User: The target is a tail fiber assembly protein from Enterobacteriaceae.

Target sequence: MIFPSGIGWAYDGKEFSPPPPPQKTHEEHVALAENQRLGLAAAAEQSISLMRTKLLMGRKLTEAETAKVNAVLDYIDELNSLDMSEAPDIEWPAIVYD

Starting minibinder: MSIEEILRILVRFVPPEILLDHFREALKKGRYDYRYYKRYLKKKHGVENALLFYMGLREAGMSEREFYRRLAENPEEALRFLERKRAEQ

Structure prediction before any mutation:
Amino acid sequence: MIFPSGIGWAYDGKEFSPPPPPQKTHEEHVALAENQRLGLAAAAEQSISLMRTKLLMGRKLTEAETAKVNAVLDYIDELNSLDMSEAPDIEWPAIVYD
Amino acid sequence: MSIEEILRILVRFVPPEILLDHFREALKKGRYDYRYYKRYLKKKHGVENALLFYMGLREAGMSEREFYRRLAENPEEALRFLERKRAEQ
């Protein structure tokens, strides 16, 4: 039995098969993970941008502000320690305050 | 970007004497592990200077990990630059 084939379809001499759906490659998973890391780091940096500005103006931070800065720096260190070759199986850290 | 170009940006954020102490410790130990030196910087010079150091590197488009890799390649160049900057104070 012969039916018209579509572009990308396979014929085995008996039946036509549709093309397989596209799948993300490992490289695409790594790229997505790298973008996620950059976004999370950028957001964390933004959360302390006022403290940065205060310090550059010569002002002191409060104890609460200093604790926040330390937590953000630790979070960014944890993000940067992740092995992106393990994508998509990444355990993303959360910010922890003491 | 050269180590000197990075350091020109960094000294706008962190006093040269703090950077000198920091990089002399690295040369003395022969180790350039950025997490060790972040802890060292926080302990000896405070979280504020650790933030300023981080932000200075970000302004230069440089990660802490890559900076210490660069520092390890020619730590004497970095020290000479910082000694000159300190003398200019």

All structures here are model-generated, and every effect on binding is predicted from them rather than measured. What does R35A+R65K do to the binder?

Model: The modelled interface deteriorates. Binder R35 only grazes the target's D77, E78 and S81, and binder R65 brushes its N80; neither replacement keeps a steady contact. Alanine removes a positive charge beside two acidic residues, which may matter, but this step cannot separate the two swaps. The starting design remains the template, the best so far, on which the next step builds.

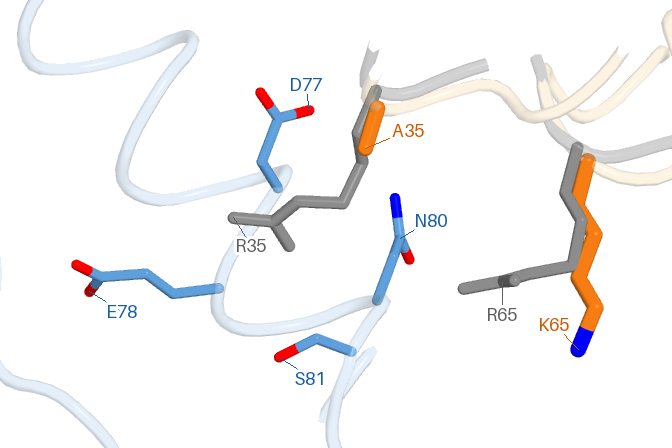
R35A+R65K near target D77, E78, N80 and S81, with old side chains in gray, new ones in orange and target residues in blue. In every panel, a dashed line is a polar contact in that particular model; the description keeps to bonds found in a majority of the models.

User: What about E64Q?

Model: It makes the modelled interface worse, so the template stays. Binder E64, on helix 5, sits near the like-charged target D77, while glutamine makes only glancing contact there. Removing that repulsion would be expected to help, so the contacts do not explain the result.

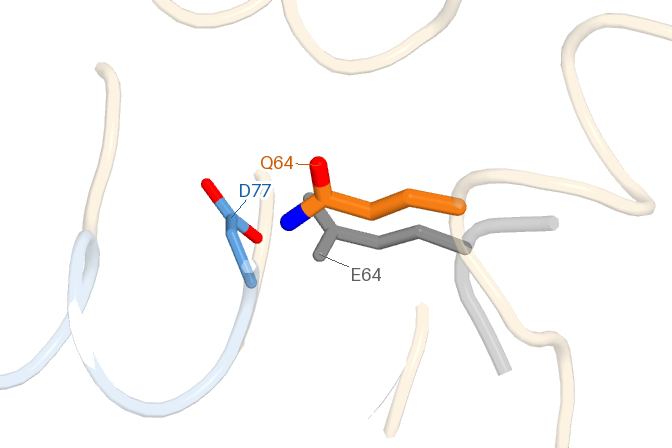
E64Q beside target D77.

User: How does L52Y+Y54F fare?

Model: The modelled interface deteriorates sharply, and the pair is dropped. Both positions lie on binder helix 4. L52 rests against target L55, while Y54 hydrogen-bonds to target E45 and lies against E45, L73 and I76. The variant cannot be placed reliably on the target, so its new contacts are unknown. Extra bulk at 52 or the missing hydroxyl at 54 could be responsible.

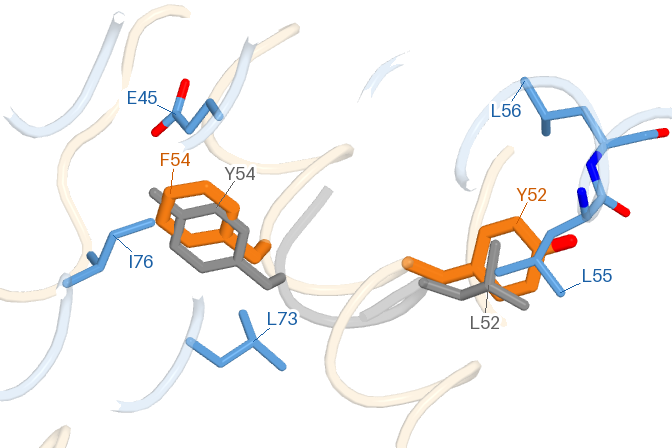
L52Y+Y54F with target E45, L55, L56, L73 and I76.

User: And I6V+R65K?

Model: With these the modelled interface improves, and both swaps enter the template. Position 6, on binder helix 1, has no steady target contact as isoleucine or valine, and lysine at 65 gives up the arginine's faint touch on target N80. These contacts offer no reason for the gain, and neither swap can be credited alone. Since R65K appears here too, R35A becomes the likelier culprit in the first step.

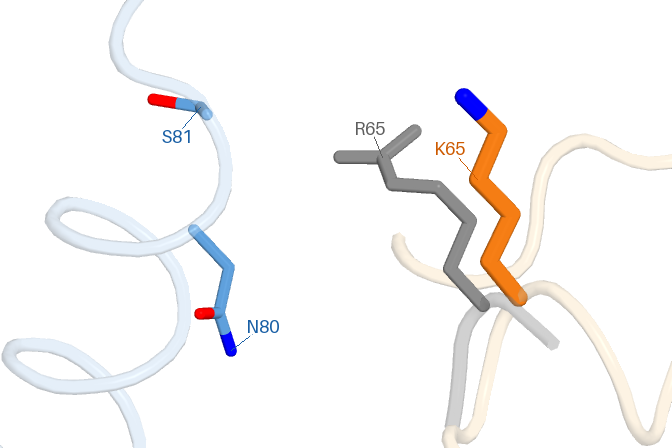
R65K near target N80 and S81.

User: What happens with K42N+Y54K?

Model: A large deterioration of the modelled interface follows, and neither swap is kept. Binder K42, on helix 3, hydrogen-bonds to target N70 and forms a salt bridge with D74. Asparagine is shorter and uncharged, and lysine at 54 lacks the ring that covers target L73 and I76. No dependable binding position emerges, and either loss could account for that.

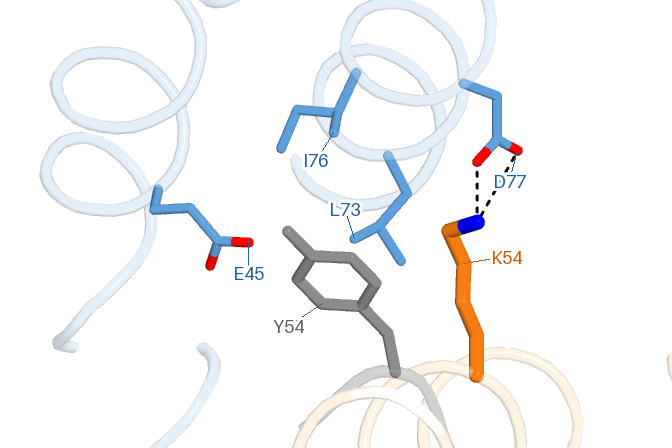
Y54K with target E45, L73, I76 and D77.

User: What comes of L52V+R58Q?

Model: The modelled interface is much worse, leaving the template unchanged. Valine at binder position 52 still touches target L55. At 58, also on helix 4, the salt bridge to target E45 becomes a hydrogen bond from neutral glutamine, and elsewhere binder Y34 gains contact with target N80. The lost charge pairing and the shorter side chain at 52 are both plausible causes.

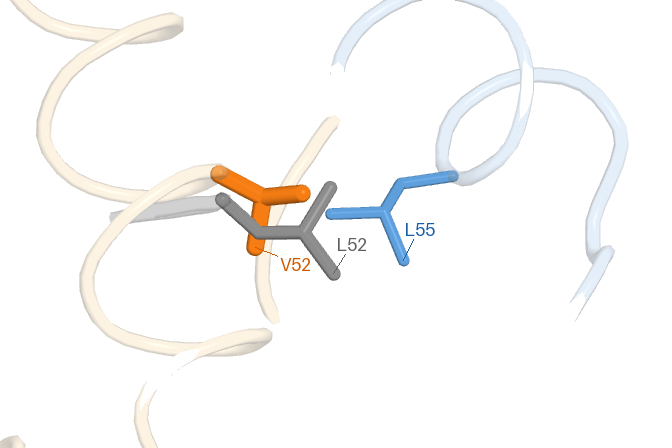
L52V beside target L55.

User: How about L51E?

Model: The modelled interface deteriorates steeply, and the swap is discarded. Binder L51, on helix 4, nestles among target I48, R52, L55, V69 and L73, a mostly hydrophobic patch. Glutamate keeps the last three contacts and forms a salt bridge with R52, but loses I48; binder R35 also gains contact with target D77. Placing a charge among nonpolar side chains probably costs more than the salt bridge returns.

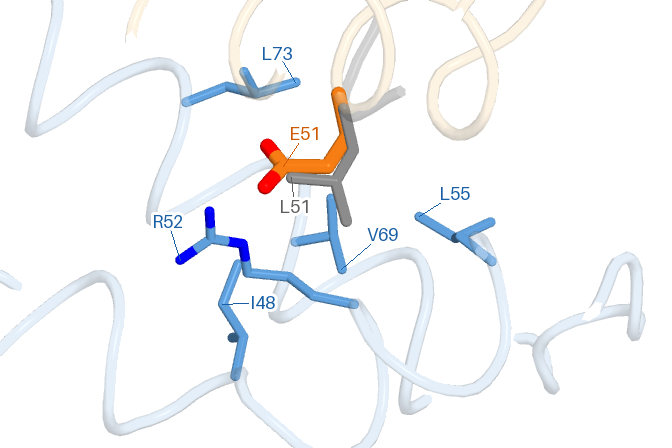
L51E among target I48, R52, L55, V69 and L73.

User: What does E48N do?

Model: It sets the modelled interface far back, so the template keeps its glutamate. Binder E48, on helix 4, lies along target L55 and L61 and hydrogen-bonds to the backbone of L61, in a loop. With asparagine, the binder's placement becomes uncertain. The side chain is one carbon shorter and neutral, so reach, charge or both may be what this site needs.

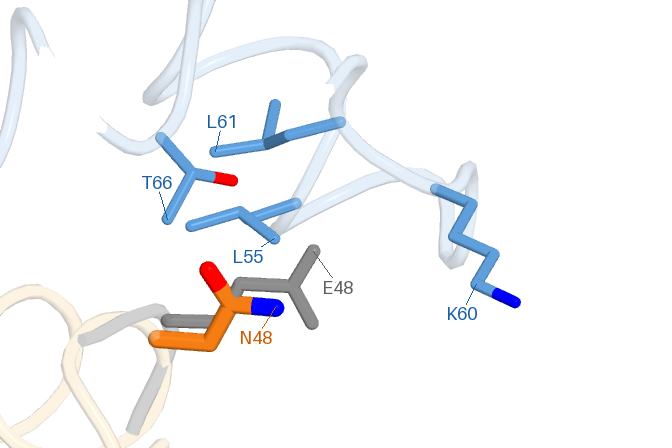
E48N near target L55, K60, L61 and T66.

User: And L52V by itself?

Model: The modelled interface again deteriorates greatly, and the swap is rejected. Binder L52 leans on target L55, whereas the valine variant has no trustworthy placement. Valine is shorter and, being branched next to the backbone, less suited to a helix; either could disturb the fit. This swap is damaging enough alone that the earlier pairing says little about R58Q.

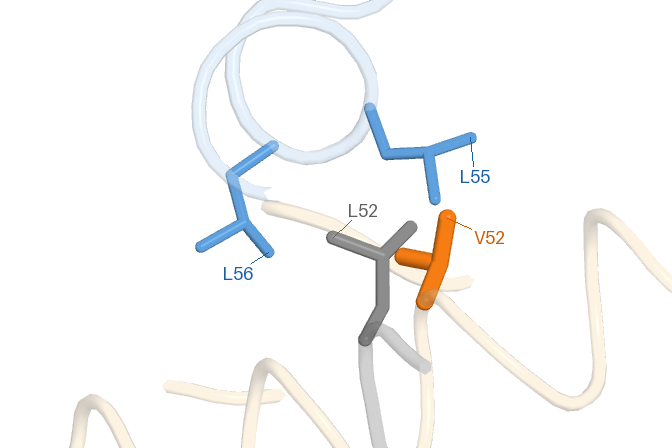
L52V with target L55 and L56.

User: What is the effect of A50F?

Model: The modelled interface deteriorates, and the template stands. Alanine at binder position 50, on helix 4, scarcely reaches target L73, while phenylalanine presses against it. Binder Y34 gains a hydrogen bond to target D77, binder L51 meets target M51, and the salt bridge to target D74 passes from binder K42 to K38. However, binder V47 loses contact with target V69 and N70. The large ring seems to shift the surrounding fit, at a net cost.

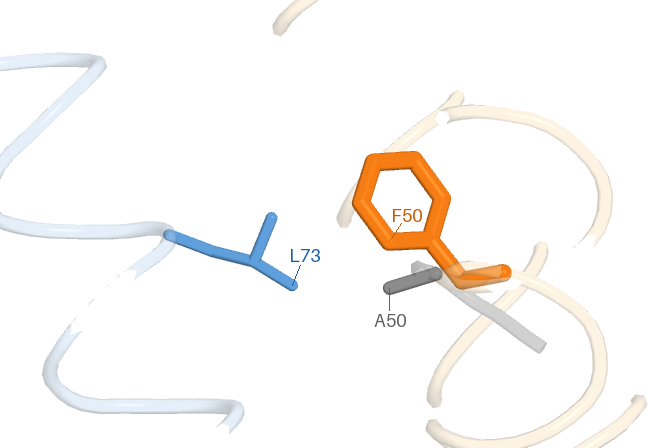
A50F beside target L73.

User: How does K38M turn out?

Model: The modelled interface improves, so K38M joins the template. Binder K38, on helix 3, touches target D77 and forms a salt bridge with it; methionine has no steady target contact. Binder R35 takes over the salt bridge, hydrogen-bonds to the backbone of D77 and contacts target N80. Binder E64 no longer sits close to D77, though binder L51 and Y54 lose contact with target L73. The gain plausibly comes from this rearrangement around D77.

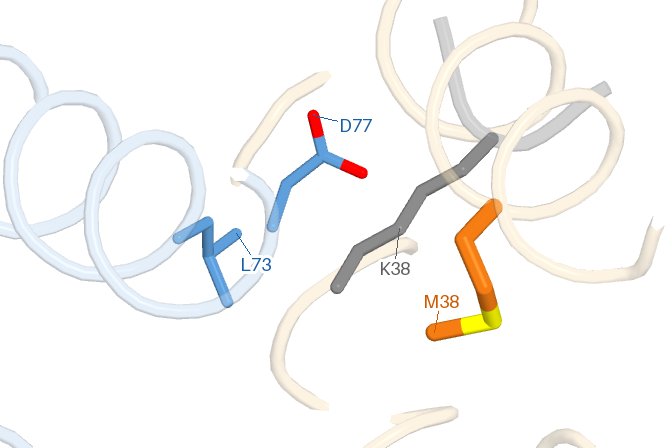
K38M near target L73 and D77.

User: What about L51T?

Model: This brings a severe deterioration of the modelled interface and is not carried forward. In the current template, binder L51 fits against target I48, R52, L55 and V69. With the smaller, more polar threonine, no convincing arrangement of the complex appears. Together with L51E, this suggests that the patch wants a sizeable nonpolar side chain.

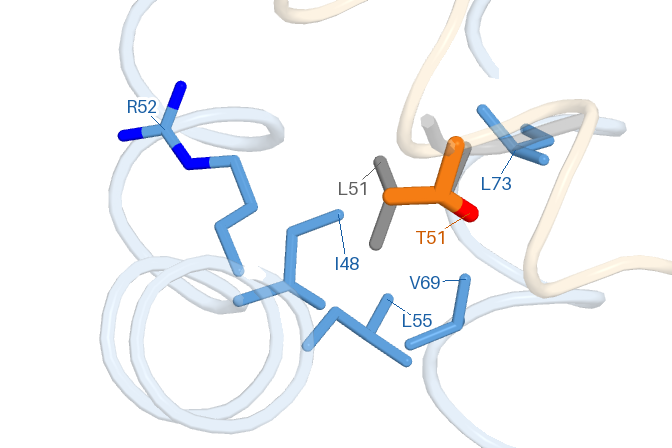
L51T with target I48, R52, L55, V69 and L73.

User: And E48D?

Model: The modelled interface suffers heavily, so the template is retained. Besides its contacts with target L55 and L61 and the backbone hydrogen bond, binder E48 now has a salt bridge to target K60. Aspartate keeps only the L55 contact. Binder R35 also loses its backbone hydrogen bond to target D77 and its contact with N80, and binder R39 leaves D77. Because aspartate preserves the charge, length appears to matter: like asparagine, it probably falls short of the loop.

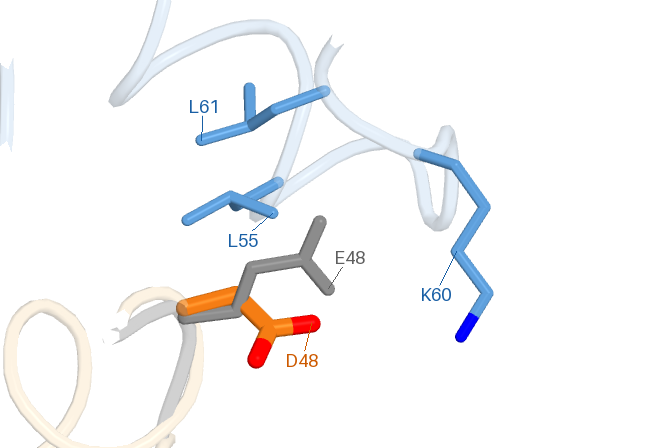
E48D near target L55, K60 and L61.

User: What do Y37Q+K42R+N49K+E64T do together?

Model: They improve the modelled interface, and all four go into the template. Binder positions 37 and 49 have no steady target contact before or after. R42 preserves the lysine's hydrogen bond to target N70, its contacts with N70 and L73, and its salt bridge to D74. T64 hydrogen-bonds to target D77, where the glutamate had no steady contact.

Elsewhere, binder Y34 settles against D77 and hydrogen-bonds to the target backbone at D77 and S81. Binder R35 gives up its salt bridge and backbone bond to D77, and binder F13 leaves target L56. The new hydrogen bonds may contribute, but no swap is isolated, and E64Q shows that simply removing the charge at 64 need not help.

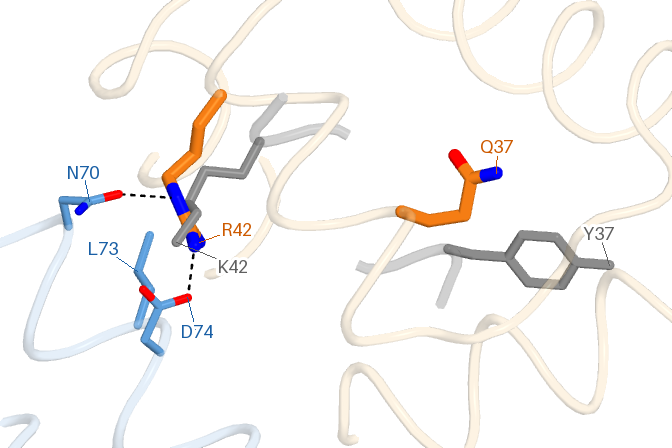
K42R and Y37Q, shown with target N70, L73 and D74.

User: How does R35M+E48D+L51M+K65R fare?

Model: The modelled interface deteriorates drastically, and none of these is kept. In the template, binder R35 touches target D77 and E78 and hydrogen-bonds to S81, while binder E48 holds the K60 and L61 loop. Binder L51 sits against target M51, R52, L55 and V69, and binder K65 now touches target N80 and hydrogen-bonds to its backbone. The variant's position on the target is unresolved. E48D is very damaging alone and could suffice, so the other swaps cannot be judged individually.

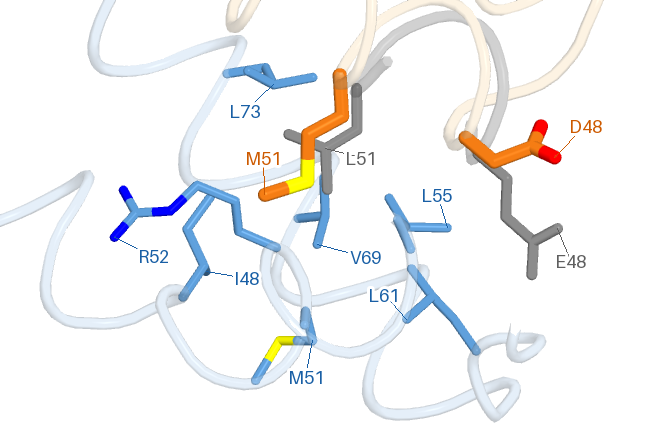
L51M and E48D with target I48, M51, R52, L55, L61, V69 and L73.

User: And R35E+E48S?

Model: The modelled interface ends up far worse, so the template holds. Glutamate at binder position 35 brings a negative charge to an acidic patch and only skims target D77 and S81. Serine at 48 keeps target L55 but loses K60 and L61. Binder Y34 loses both backbone hydrogen bonds, and binder R39 its salt bridge to target D74. New contacts, from binder R42 to target D77 and the N70 backbone and from binder L51 to target I48, evidently do not compensate. Both swaps may contribute.

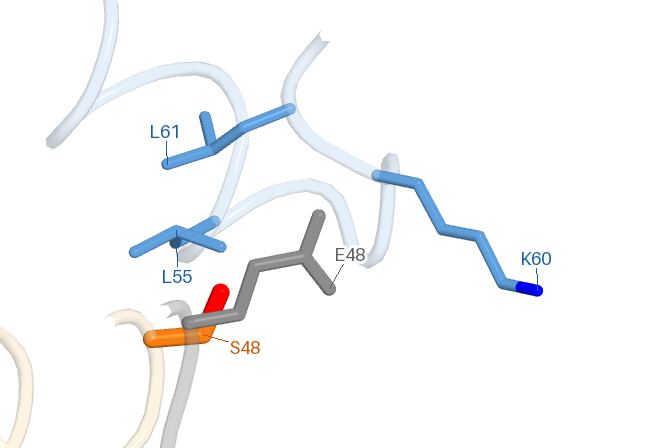
E48S near target L55, K60 and L61.

User: Which design is best overall?

Model: It is the template carrying I6V+Y37Q+K38M+K42R+N49K+E64T+R65K. Its modelled interface is greatly improved over the start and is predicted with confidence, though whether it really binds is unknown.

Final sequence: MSIEEVLRILVRFVPPEILLDHFREALKKGRYDYRYQMRYLRKKHGVEKALLFYMGLREAGMSTKEFYRRLAENPEEALRFLERKRAEQ

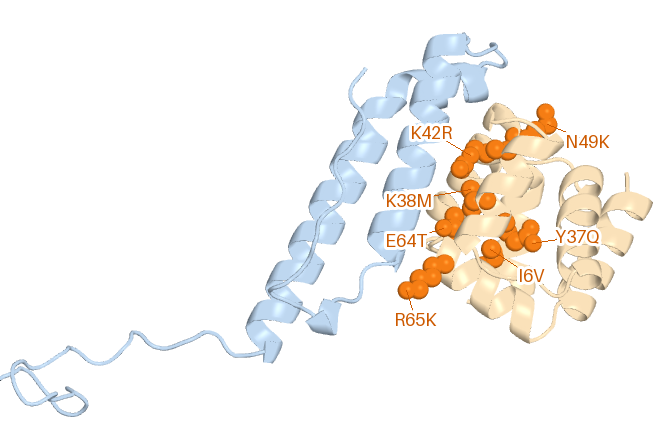
The whole final complex, with the target in pale blue, the binder in pale orange and side chains that differ from the start as orange spheres.

User: What does this target want from a binder?

Model: The predictions favor a closely fitted helix 4 against the target's hydrophobic patch around L55 and V69. Single swaps support leucine at binder positions 51 and 52, and a glutamate at 48 long enough to reach target K60 and the L61 backbone. Binder V47 and M55 add nonpolar contact, while binder Y54 and R58 engage target E45, although none of these four is tested alone.

Along the target's acidic stretch from D74 to E78, the predictions favor arginines at binder positions 35, 39 and 42, with hydrogen bonds from binder Y34, T64 and K65 to target D77, N80 and S81. That support comes mainly from contacts and combined swaps. More positive charge is not always preferred, since methionine does better than lysine at 38.

They disfavor shortening binder positions 48 or 52, putting a charged or small polar residue at 51, and placing a bulky ring at 50. Every variant that replaces R35 or Y54 also fares worse, always alongside other swaps, so the predictions favor keeping both.